# Shaping a minibinder against a Cohnella hemerythrin domain

The starting design is a 63-residue minibinder that lays two helices and their connecting loop against the helices of its target, a hemerythrin domain-containing protein from Cohnella. Every structure and binding outcome here is computed, not measured.

Target sequence: MRTHVMEAIVPHSSDEAMQLLDRLMQAIDRLKAEHSRLSIALKRLYSDTCAVRGEENSYAINQLMIRLRSTVRQFKSQLASHSRWEESELIPLAVWYFGNDMDVFTLMEQEHVLAEHYIDAFLMQVDQPPERPIDHVEAQRLASYLLQAYAILTNHFKEEEDMLDAFADQSNGYGF

Starting binder: MTYREGKMKAVNLLFEIADELGLPDNDATADLVVDQLRDIVRAGLEYDEEELRETFRRFAASQ

Folding the sequences together gives this model.
Amino acid sequence: MRTHVMEAIVPHSSDEAMQLLDRLMQAIDRLKAEHSRLSIALKRLYSDTCAVRGEENSYAINQLMIRLRSTVRQFKSQLASHSRWEESELIPLAVWYFGNDMDVFTLMEQEHVLAEHYIDAFLMQVDQPPERPIDHVEAQRLASYLLQAYAILTNHFKEEEDMLDAFADQSNGYGF
Amino acid sequence: MTYREGKMKAVNLLFEIADELGLPDNDATADLVVDQLRDIVRAGLEYDEEELRETFRRFAASQ
Repeated sequence: MRTHVMEAIVPHSSDEAMQLLDRLMQAIDRLKAEHSRLSIALKRLYSDTCAVRGEENSYAINQLMIRLRSTVRQFKSQLASHSRWEESELIPLAVWYFGNDMDVFTLMEQEHVLAEHYIDAFLMQVDQPPERPIDHVEAQRLASYLLQAYAILTNHFKEEEDMLDAFADQSNGYGF
Repeated sequence: MTYREGKMKAVNLLFEIADELGLPDNDATADLVVDQLRDIVRAGLEYDEEELRETFRRFAASQ
């Protein structure tokens, strides 16, 4: 789904360039706020995943899976909204201001795609009616998708913020 | 091996080590996994598996 199709930002005056820089700084602040909110949601997902992993009784596992499925769907919606905003607002501004975009956008795109892959793999399995109740072994396998997503996204949020902070420090308010 | 495959392999290994050592499913274990993943990523997805295991053993002993 992600492509090389990003509209280049081309300011036509120094006033327009200064407004774009202000938008970028605000976008970085929004990124940190959204990551904080997503990290809270991600901890909830981790907690619900661990509840499933820690249960051996098949009836209890299947009751916990109902809650986990709901938590995962809600998180997927939040993540998708965040990813669309990054792609449409943050990334074009970062490309304009920080220059060469290939490594930065490749990494961001790969991390989003990878995390969504694990989330979708989990949902695809649990949205199908099973022939029999999910047992402990199956639950461990399904939970592993969510542990992968958890670790990948938690690391991604930290690395992305660290990278943008480093760029901002080096720029020290310059950028043109 | 692609960056994606290497990162997946590293995450699998970290959780596998935690499970082998009987680390509880709690925030401290999750933080250890993420901290180690961060170090691995910063090292270009290079790591010594026995050094990871020793780090997790020291963590387990401190809990």

On the binder's first helix, Tyr3, Arg4 and Met8 cover target Leu107, Leu114 and Tyr118, Lys7 pairs with target Glu111, and Phe15 rests on target Leu147 and Ala151. Binder Asp19 and Asp25 form salt bridges with target Arg53. The second helix sets Ala30, Val34 and Leu37 against the target, while its Arg38 and Arg42 reach target Glu159 and Asp162.

Each variant mutates the best binder so far, called the template, and is compared with it.

## 1. Arg4→Leu and Leu37→Asp

Are Arg4→Leu and Leu37→Asp together a predicted gain, loss or wash? A loss, so the template stays.

Arg4 lies on target Leu114, and Leu37 on target Ala151 and Asn155, but the variant cannot be placed reliably. Burying aspartate's charge where leucine fits is a plausible cost, although the two mutations cannot be separated.

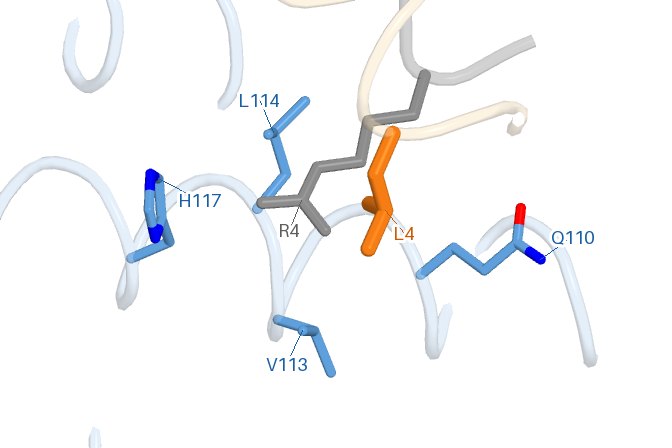
Arg4→Leu, with the old side chain gray, the new one orange, and target Gln110, Val113, Leu114 and His117 blue. Here and below, any dashes link polar atoms that lie close in one sampled model; the text counts only contacts that most of the models share.

## 2. Lys7→Phe and Leu37→Lys

Does modelled binding rise after Lys7→Phe and Leu37→Lys? No, it falls.

In the template, Lys7 bonds to target Glu111 and Asn155, and Leu37 touches target Ala151. The variant sits differently, with Phe7 against target Trp96 and Tyr97 and Lys37 hydrogen-bonded to that tryptophan's backbone. Removing one charge and putting another at a nonpolar contact may undermine the original arrangement.

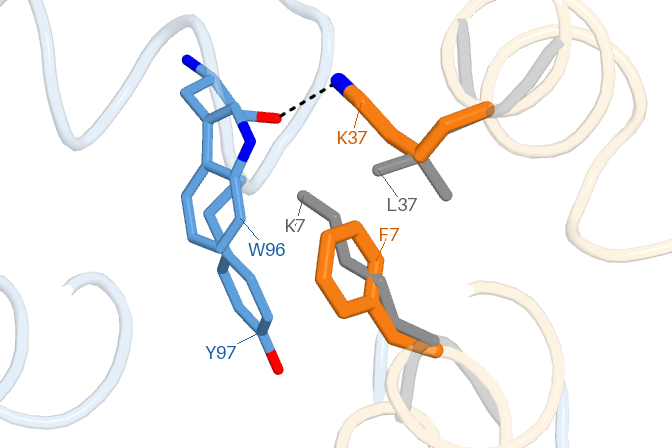
Lys7→Phe and Leu37→Lys near target Trp96 and Tyr97, with the old binder laid onto the new pose.

## 3. Arg4→Ile, Asn12→Asp, Asp27→Glu and Asp31→Glu

What do Arg4→Ile, Asn12→Asp, Asp27→Glu and Asp31→Glu do to predicted binding? Nothing notable, and they are not kept.

Ile4 preserves the contact with target Leu114, and Asp12 the hydrogen bond to target Gln148. Both old aspartates graze target Lys43; Glu27 now forms a salt bridge with it, while Glu31 has no lasting partner. Binder Lys7 loses its packing against target Glu111, so small gains and losses may cancel.

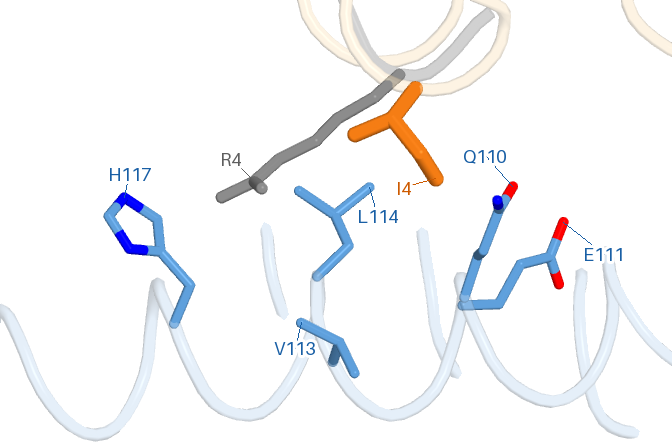
Arg4→Ile beside target Gln110, Glu111 and Leu114.

## 4. Tyr3→Phe

Say we put Tyr3→Phe into the binder: should we expect a gain, a loss or no real change? No real change, so tyrosine stays.

Tyr3 leans on target Leu107, whereas Phe3 makes no persistent contact. Binder Lys7 also loses its hydrogen bond to target Asn155, but a new backbone hydrogen bond between binder Met8 and target Gln148 may help compensate.

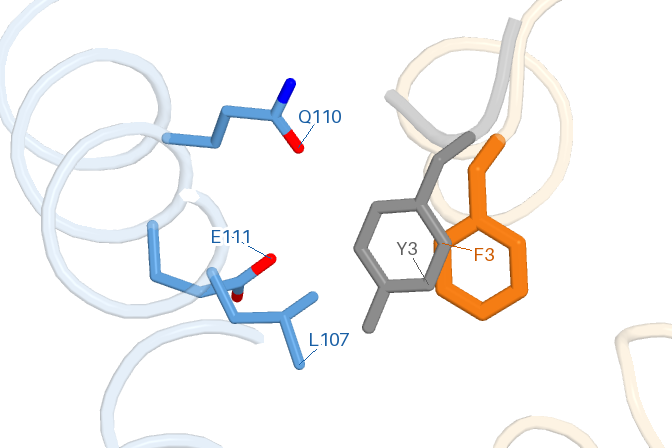
Tyr3→Phe beside target Leu107, Gln110 and Glu111.

## 5. Tyr3→Arg, Arg4→Ile, Phe15→Val and Glu46→Asp

Is the effect of Tyr3→Arg, Arg4→Ile, Phe15→Val and Glu46→Asp on computed affinity positive, negative or null? Positive, and this variant becomes the template.

Arg3 keeps tyrosine's contact with target Leu107 and adds a salt bridge to target Glu159. Ile4 covers target Gln110 and Glu111 as well as Leu114. Position 15 trades target Leu147 and Ala151 for Gln148, position 46 stays off the interface, and binder Arg42 loses its salt bridges. Arginine's long stem and charged tip plausibly suit a leucine surrounded by acids, but no single mutation can take the credit.

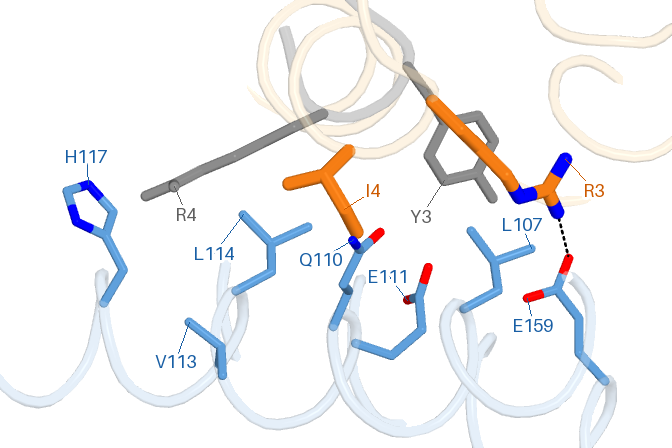
Arg4→Ile and Tyr3→Arg among target Leu107, Gln110, Glu111, Leu114 and Glu159.

## 6. Ile4→His

Should the Ile4→His variant be expected to bind worse than the template? Yes, far worse.

Ile4 nestles against target Gln110, Glu111 and Leu114; with histidine, no dependable binding arrangement emerges. A rigid, polar ring probably fits poorly where isoleucine or arginine's flexible stem can lie.

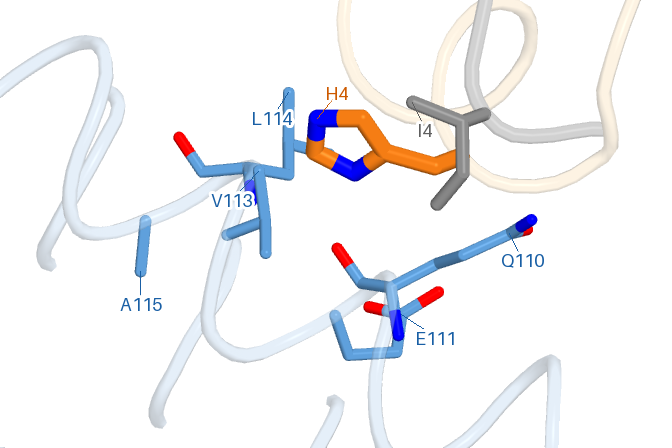
Ile4→His laid onto the earlier pose, near target Gln110, Glu111 and Leu114.

## 7. Ile4→Arg, Asp19→Glu, Asn26→Gly and Val41→Leu

A quick check on Ile4→Arg, Asp19→Glu, Asn26→Gly and Val41→Leu: gain, loss or wash? A large predicted loss.

The mutations put at risk Ile4's packing, Asp19's salt bridge to target Arg53 and Asn26's backbone hydrogen bond with target Tyr46; Val41 only brushes the target. The variant's placement is uncertain, so the cause stays open, though glycine may loosen the loop.

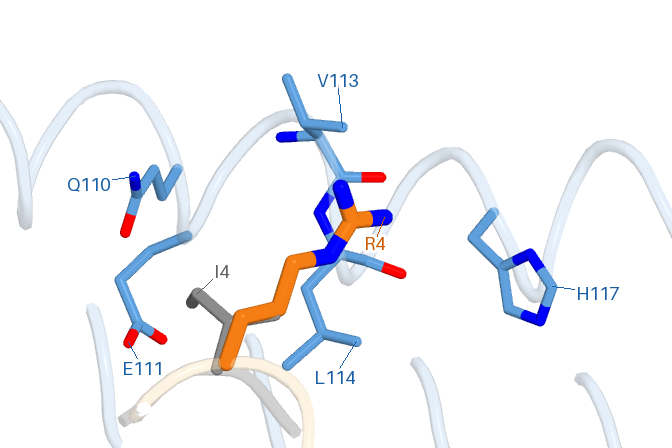
Ile4→Arg laid onto the earlier pose, near target Gln110, Glu111 and Leu114.

## 8. Lys9→Ala and Ile40→Val

Does predicted binding rise after Lys9→Ala and Ile40→Val? Yes, it rises, and both mutations enter the template.

Neither position holds on to the target, before or after. Elsewhere, binder Asp27 and Asp31 engage target Lys43, the latter through a salt bridge, and binder Ala30 settles on target Tyr150. The helices may shift subtly, but direct contacts do not explain the gain.

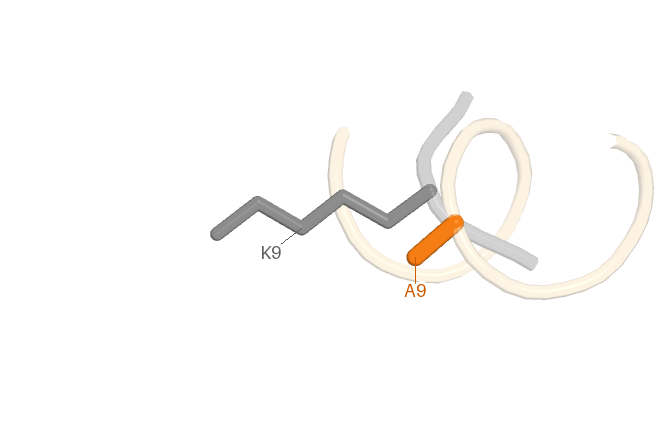
Lys9→Ala, with no target residue close enough to draw.

## 9. Arg3→Tyr and Asn26→Trp

What do Arg3→Tyr and Asn26→Trp do to modelled binding? They weaken it.

In this template Arg3 pairs with target Glu111 and Glu159, while Tyr3 only rests on target Leu107. Asn26 skims target Tyr46, whereas Trp26 spreads over target Tyr46, Cys50, Arg53 and Leu147, and binder Asp25 loses its hold on that cysteine and arginine. The added packing apparently fails to repay the lost salt bridges.

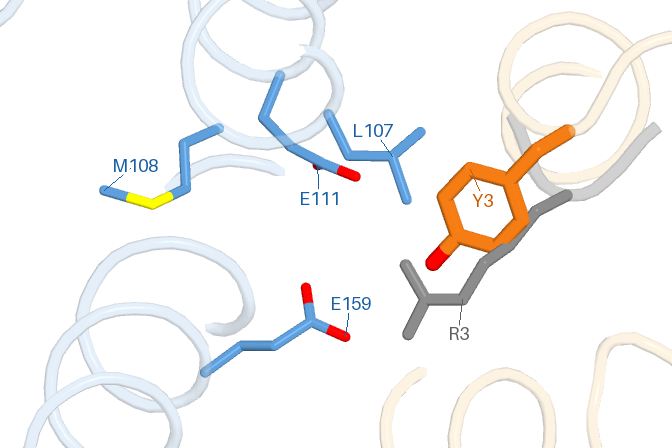
Arg3→Tyr beside target Leu107, Glu111 and Glu159.

## 10. Met1→Gln and Val15→Glu

Suppose the binder carries Met1→Gln and Val15→Glu: gain, loss or no real change? The prediction is a large loss.

Met1 has no regular partner, but Val15 sits against target Ser144, Leu147 and Gln148. The variant finds no convincing position. The likelier cause is glutamate, whose charge would have to shed water against a partly nonpolar surface.

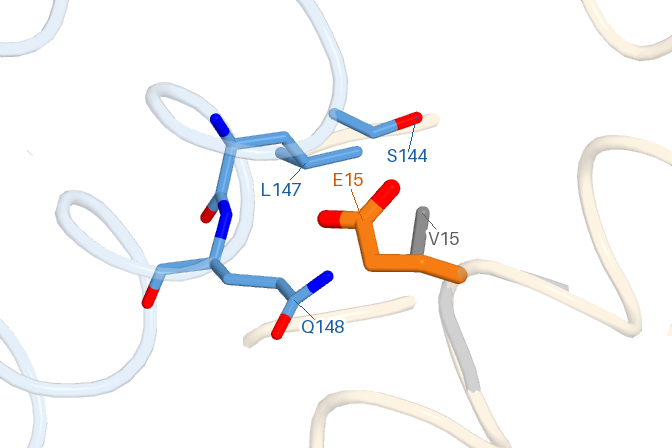
Val15→Glu laid onto the earlier pose, near target Ser144, Leu147 and Gln148.

## 11. Asp19→Arg and Asp27→Asn

Is the effect of Asp19→Arg and Asp27→Asn on predicted affinity positive, negative or null? Strongly negative.

Here Asp19 hydrogen-bonds to target Ser144 and Asp27 touches target Lys43; the variant's contacts are too uncertain to read. Removing two acids and adding a positive charge probably spoils the match with target Lys43 and Arg53.

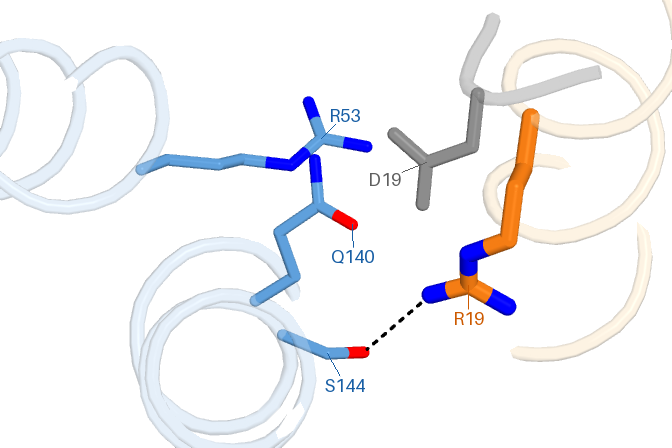
Asp19→Arg beside target Arg53, Gln140 and Ser144.

## 12. Val34→Thr

Would we expect the Val34→Thr variant to bind worse than the template? Yes, worse.

Val34 touches target Tyr150, Ala151 and Thr154, and threonine retains only the last. Binder Asp27 and Asp31 also let go of target Lys43. Threonine has nearly valine's shape, with a hydroxyl replacing a methyl, which suggests that this site prefers a nonpolar group.

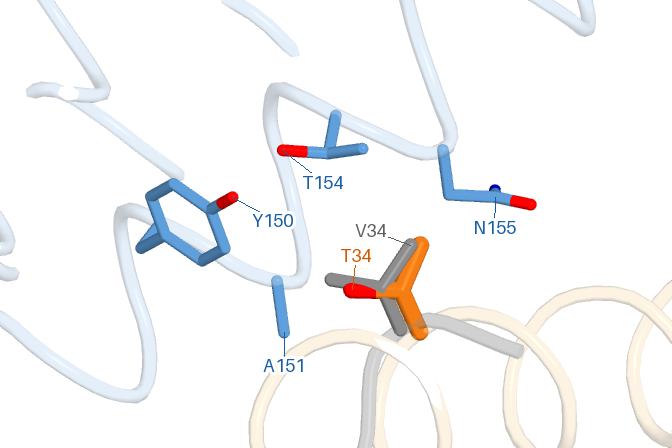
Val34→Thr among target Tyr150, Ala151, Thr154 and Asn155.

## 13. Lys7→Tyr

Is Lys7→Tyr a gain, a loss or a wash? A large predicted gain, and it joins the template.

Lys7 forms salt bridges with target Glu111 and Glu159. Tyrosine gives these up, lies across target Leu107, Glu111 and Leu114, and hydrogen-bonds to Glu111. Its ring seems to suit the leucines while its hydroxyl satisfies the acid. Binder Arg3 also switches from the two glutamates to target Asp103, Leu107 and Gln110, which may contribute.

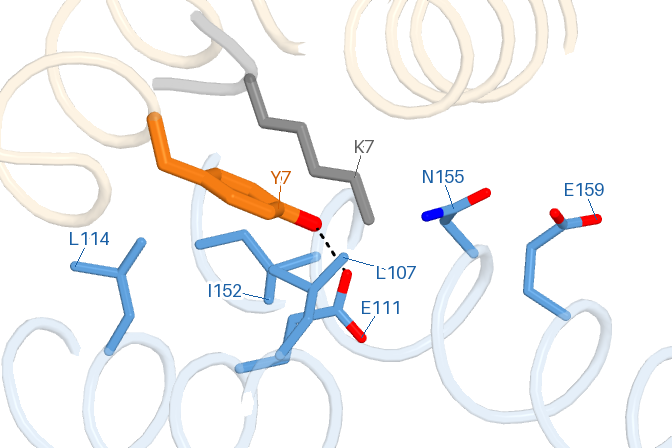
Lys7→Tyr among target Leu107, Glu111, Leu114 and Glu159.

## 14. Tyr7→Trp, Met8→Lys, Val15→Leu and Arg42→Lys

Does computed binding rise after Tyr7→Trp, Met8→Lys, Val15→Leu and Arg42→Lys? No, it falls steeply.

Besides Tyr7's contacts, the template has Met8 on target Leu114 and Tyr118, Val15 on target Leu147 and Gln148, and Arg42 paired with target Glu159. The variant yields no trustworthy complex. Extra bulk or a charge in methionine's nonpolar place could be responsible.

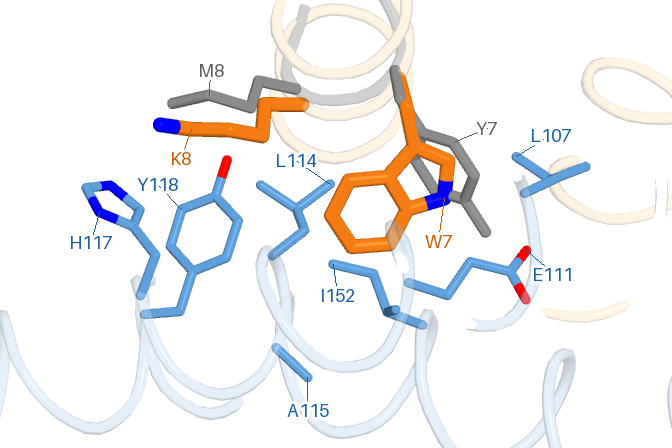
Tyr7→Trp and Met8→Lys laid onto the earlier pose, near target Leu107, Glu111, Leu114 and Tyr118.

## 15. Tyr7→Trp

What does Tyr7→Trp alone do to predicted binding? It weakens it greatly.

Tyrosine's fit against target Leu107, Glu111 and Leu114 gives way to an unsettled placement. The larger ring may be unable to reproduce both the packing and the hydrogen bond. This mutation could account for the previous result, though that does not clear its companions.

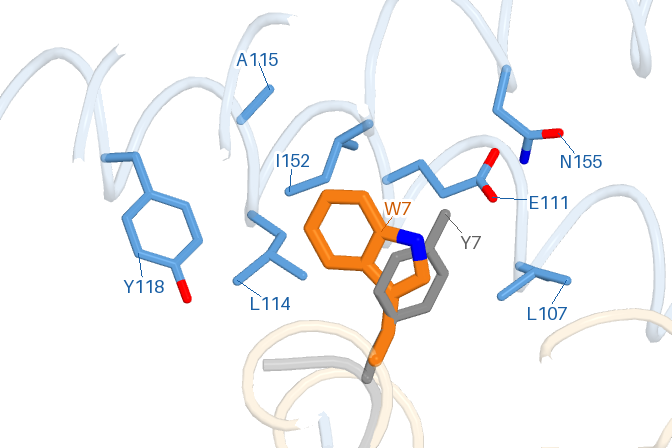
Tyr7→Trp laid onto the earlier pose, near target Leu107, Glu111 and Leu114.

## 16. Arg3→His and Leu37→Phe

Say we introduce Arg3→His and Leu37→Phe: gain, loss or no real change in modelled binding? A large loss.

Arg3 reaches target Asp103, Leu107 and Gln110, and Leu37 fits against target Ala151 and Ile152. Where the variant sits is unclear. Histidine is shorter and mostly uncharged, and phenylalanine may crowd the target helix, so either could matter.

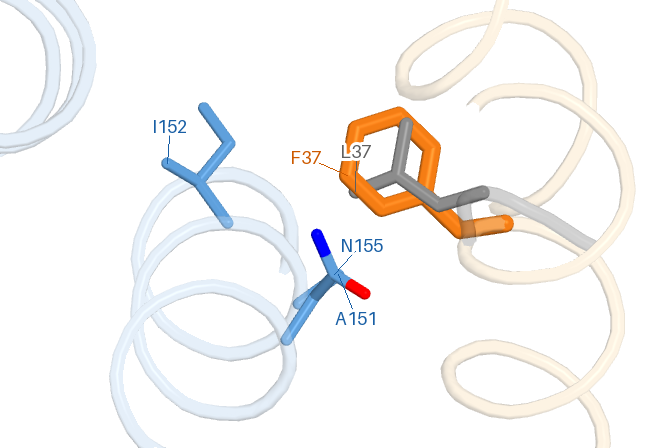
Leu37→Phe beside target Ala151, Ile152 and Asn155.

## 17. Ile4→Leu and Asp25→Glu

Is the effect of Ile4→Leu and Asp25→Glu on expected affinity positive, negative or null? Strongly negative.

Leu4 still touches target Gln110, and Glu25 retains both target Cys50 and the salt bridge to target Arg53. Binder Arg3, however, loses its bonds to target Asp103 and Gln110. The contacts scarcely explain so large a drop from such conservative mutations.

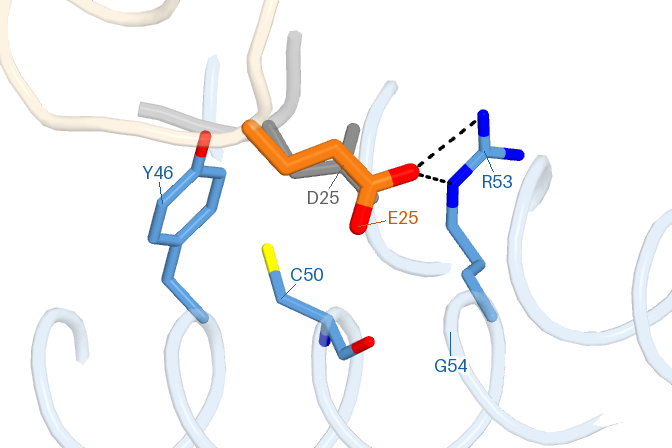
Asp25→Glu beside target Tyr46, Cys50 and Arg53.

## 18. Tyr7→Phe and Val33→Tyr

Is the variant with Tyr7→Phe and Val33→Tyr predicted to bind worse than the template? Yes, far worse.

Phenylalanine lacks the hydroxyl that Tyr7 can offer target Glu111, and tyrosine adds bulk where Val33 just grazes target Ala151. With no credible arrangement for the variant, a lost hydrogen bond and crowding both remain possible causes.

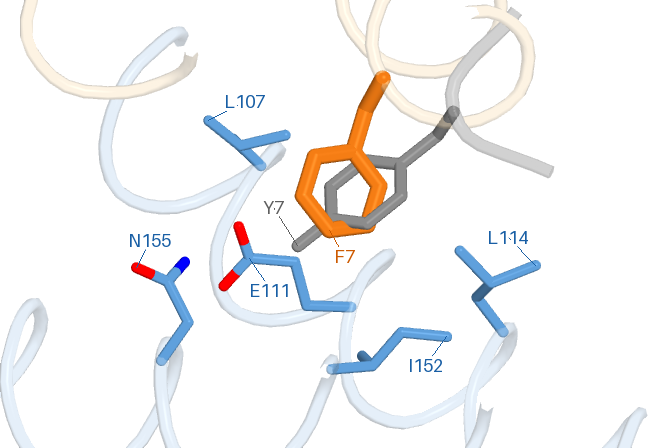
Tyr7→Phe beside target Leu107, Glu111 and Leu114.

## What this target wants

The best design is variant 13, which carries Tyr3→Arg, Arg4→Ile, Lys7→Tyr, Lys9→Ala, Phe15→Val, Ile40→Val and Glu46→Asp. It is predicted to bind far better than the start, with a confidently modelled interface.

Final binder: MTRIEGYMAAVNLLVEIADELGLPDNDATADLVVDQLRDVVRAGLDYDEEELRETFRRFAASQ

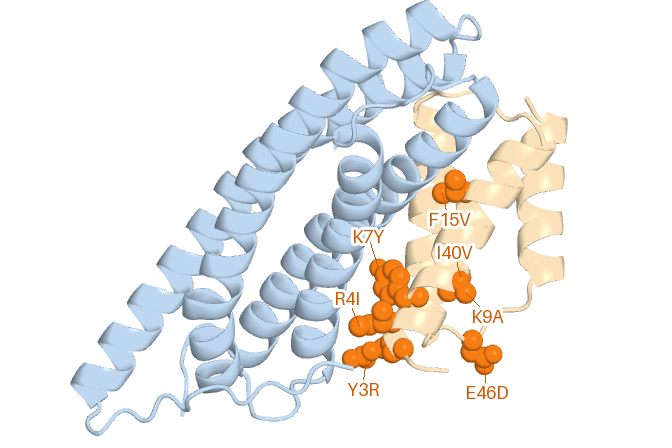
The final complex, with the target pale blue, the binder pale orange and side chains that differ from the start as orange spheres.

The predictions favor a first helix that matches the target's mixture of leucines and acids. The clearest case is tyrosine at binder position 7, covering target Leu107 and Leu114 while bonding to Glu111. Isoleucine at position 4 is strongly preferred to histidine. Arg3, paired with target Asp103, and Val15, against target Leu147 and Gln148, also belong to the favored binder, though their support comes from combined mutations.

Elsewhere, the favored design keeps nonpolar side chains at binder positions 8, 11, 34 and 37, facing target Tyr118, Ala151, Ile152 and their neighbors. Binder Asp19 and Asp25 meet target Arg53, and binder Arg42 meets target Glu159.

The predictions argue directly against tryptophan at binder position 7, histidine at 4 and threonine at 34. Less directly, they discourage charges at 15 and 37, added bulk at 33 and 37, and removing the acids near target Lys43 and Arg53. Even chemically similar replacements can cost a great deal of predicted binding, so each needs its own check.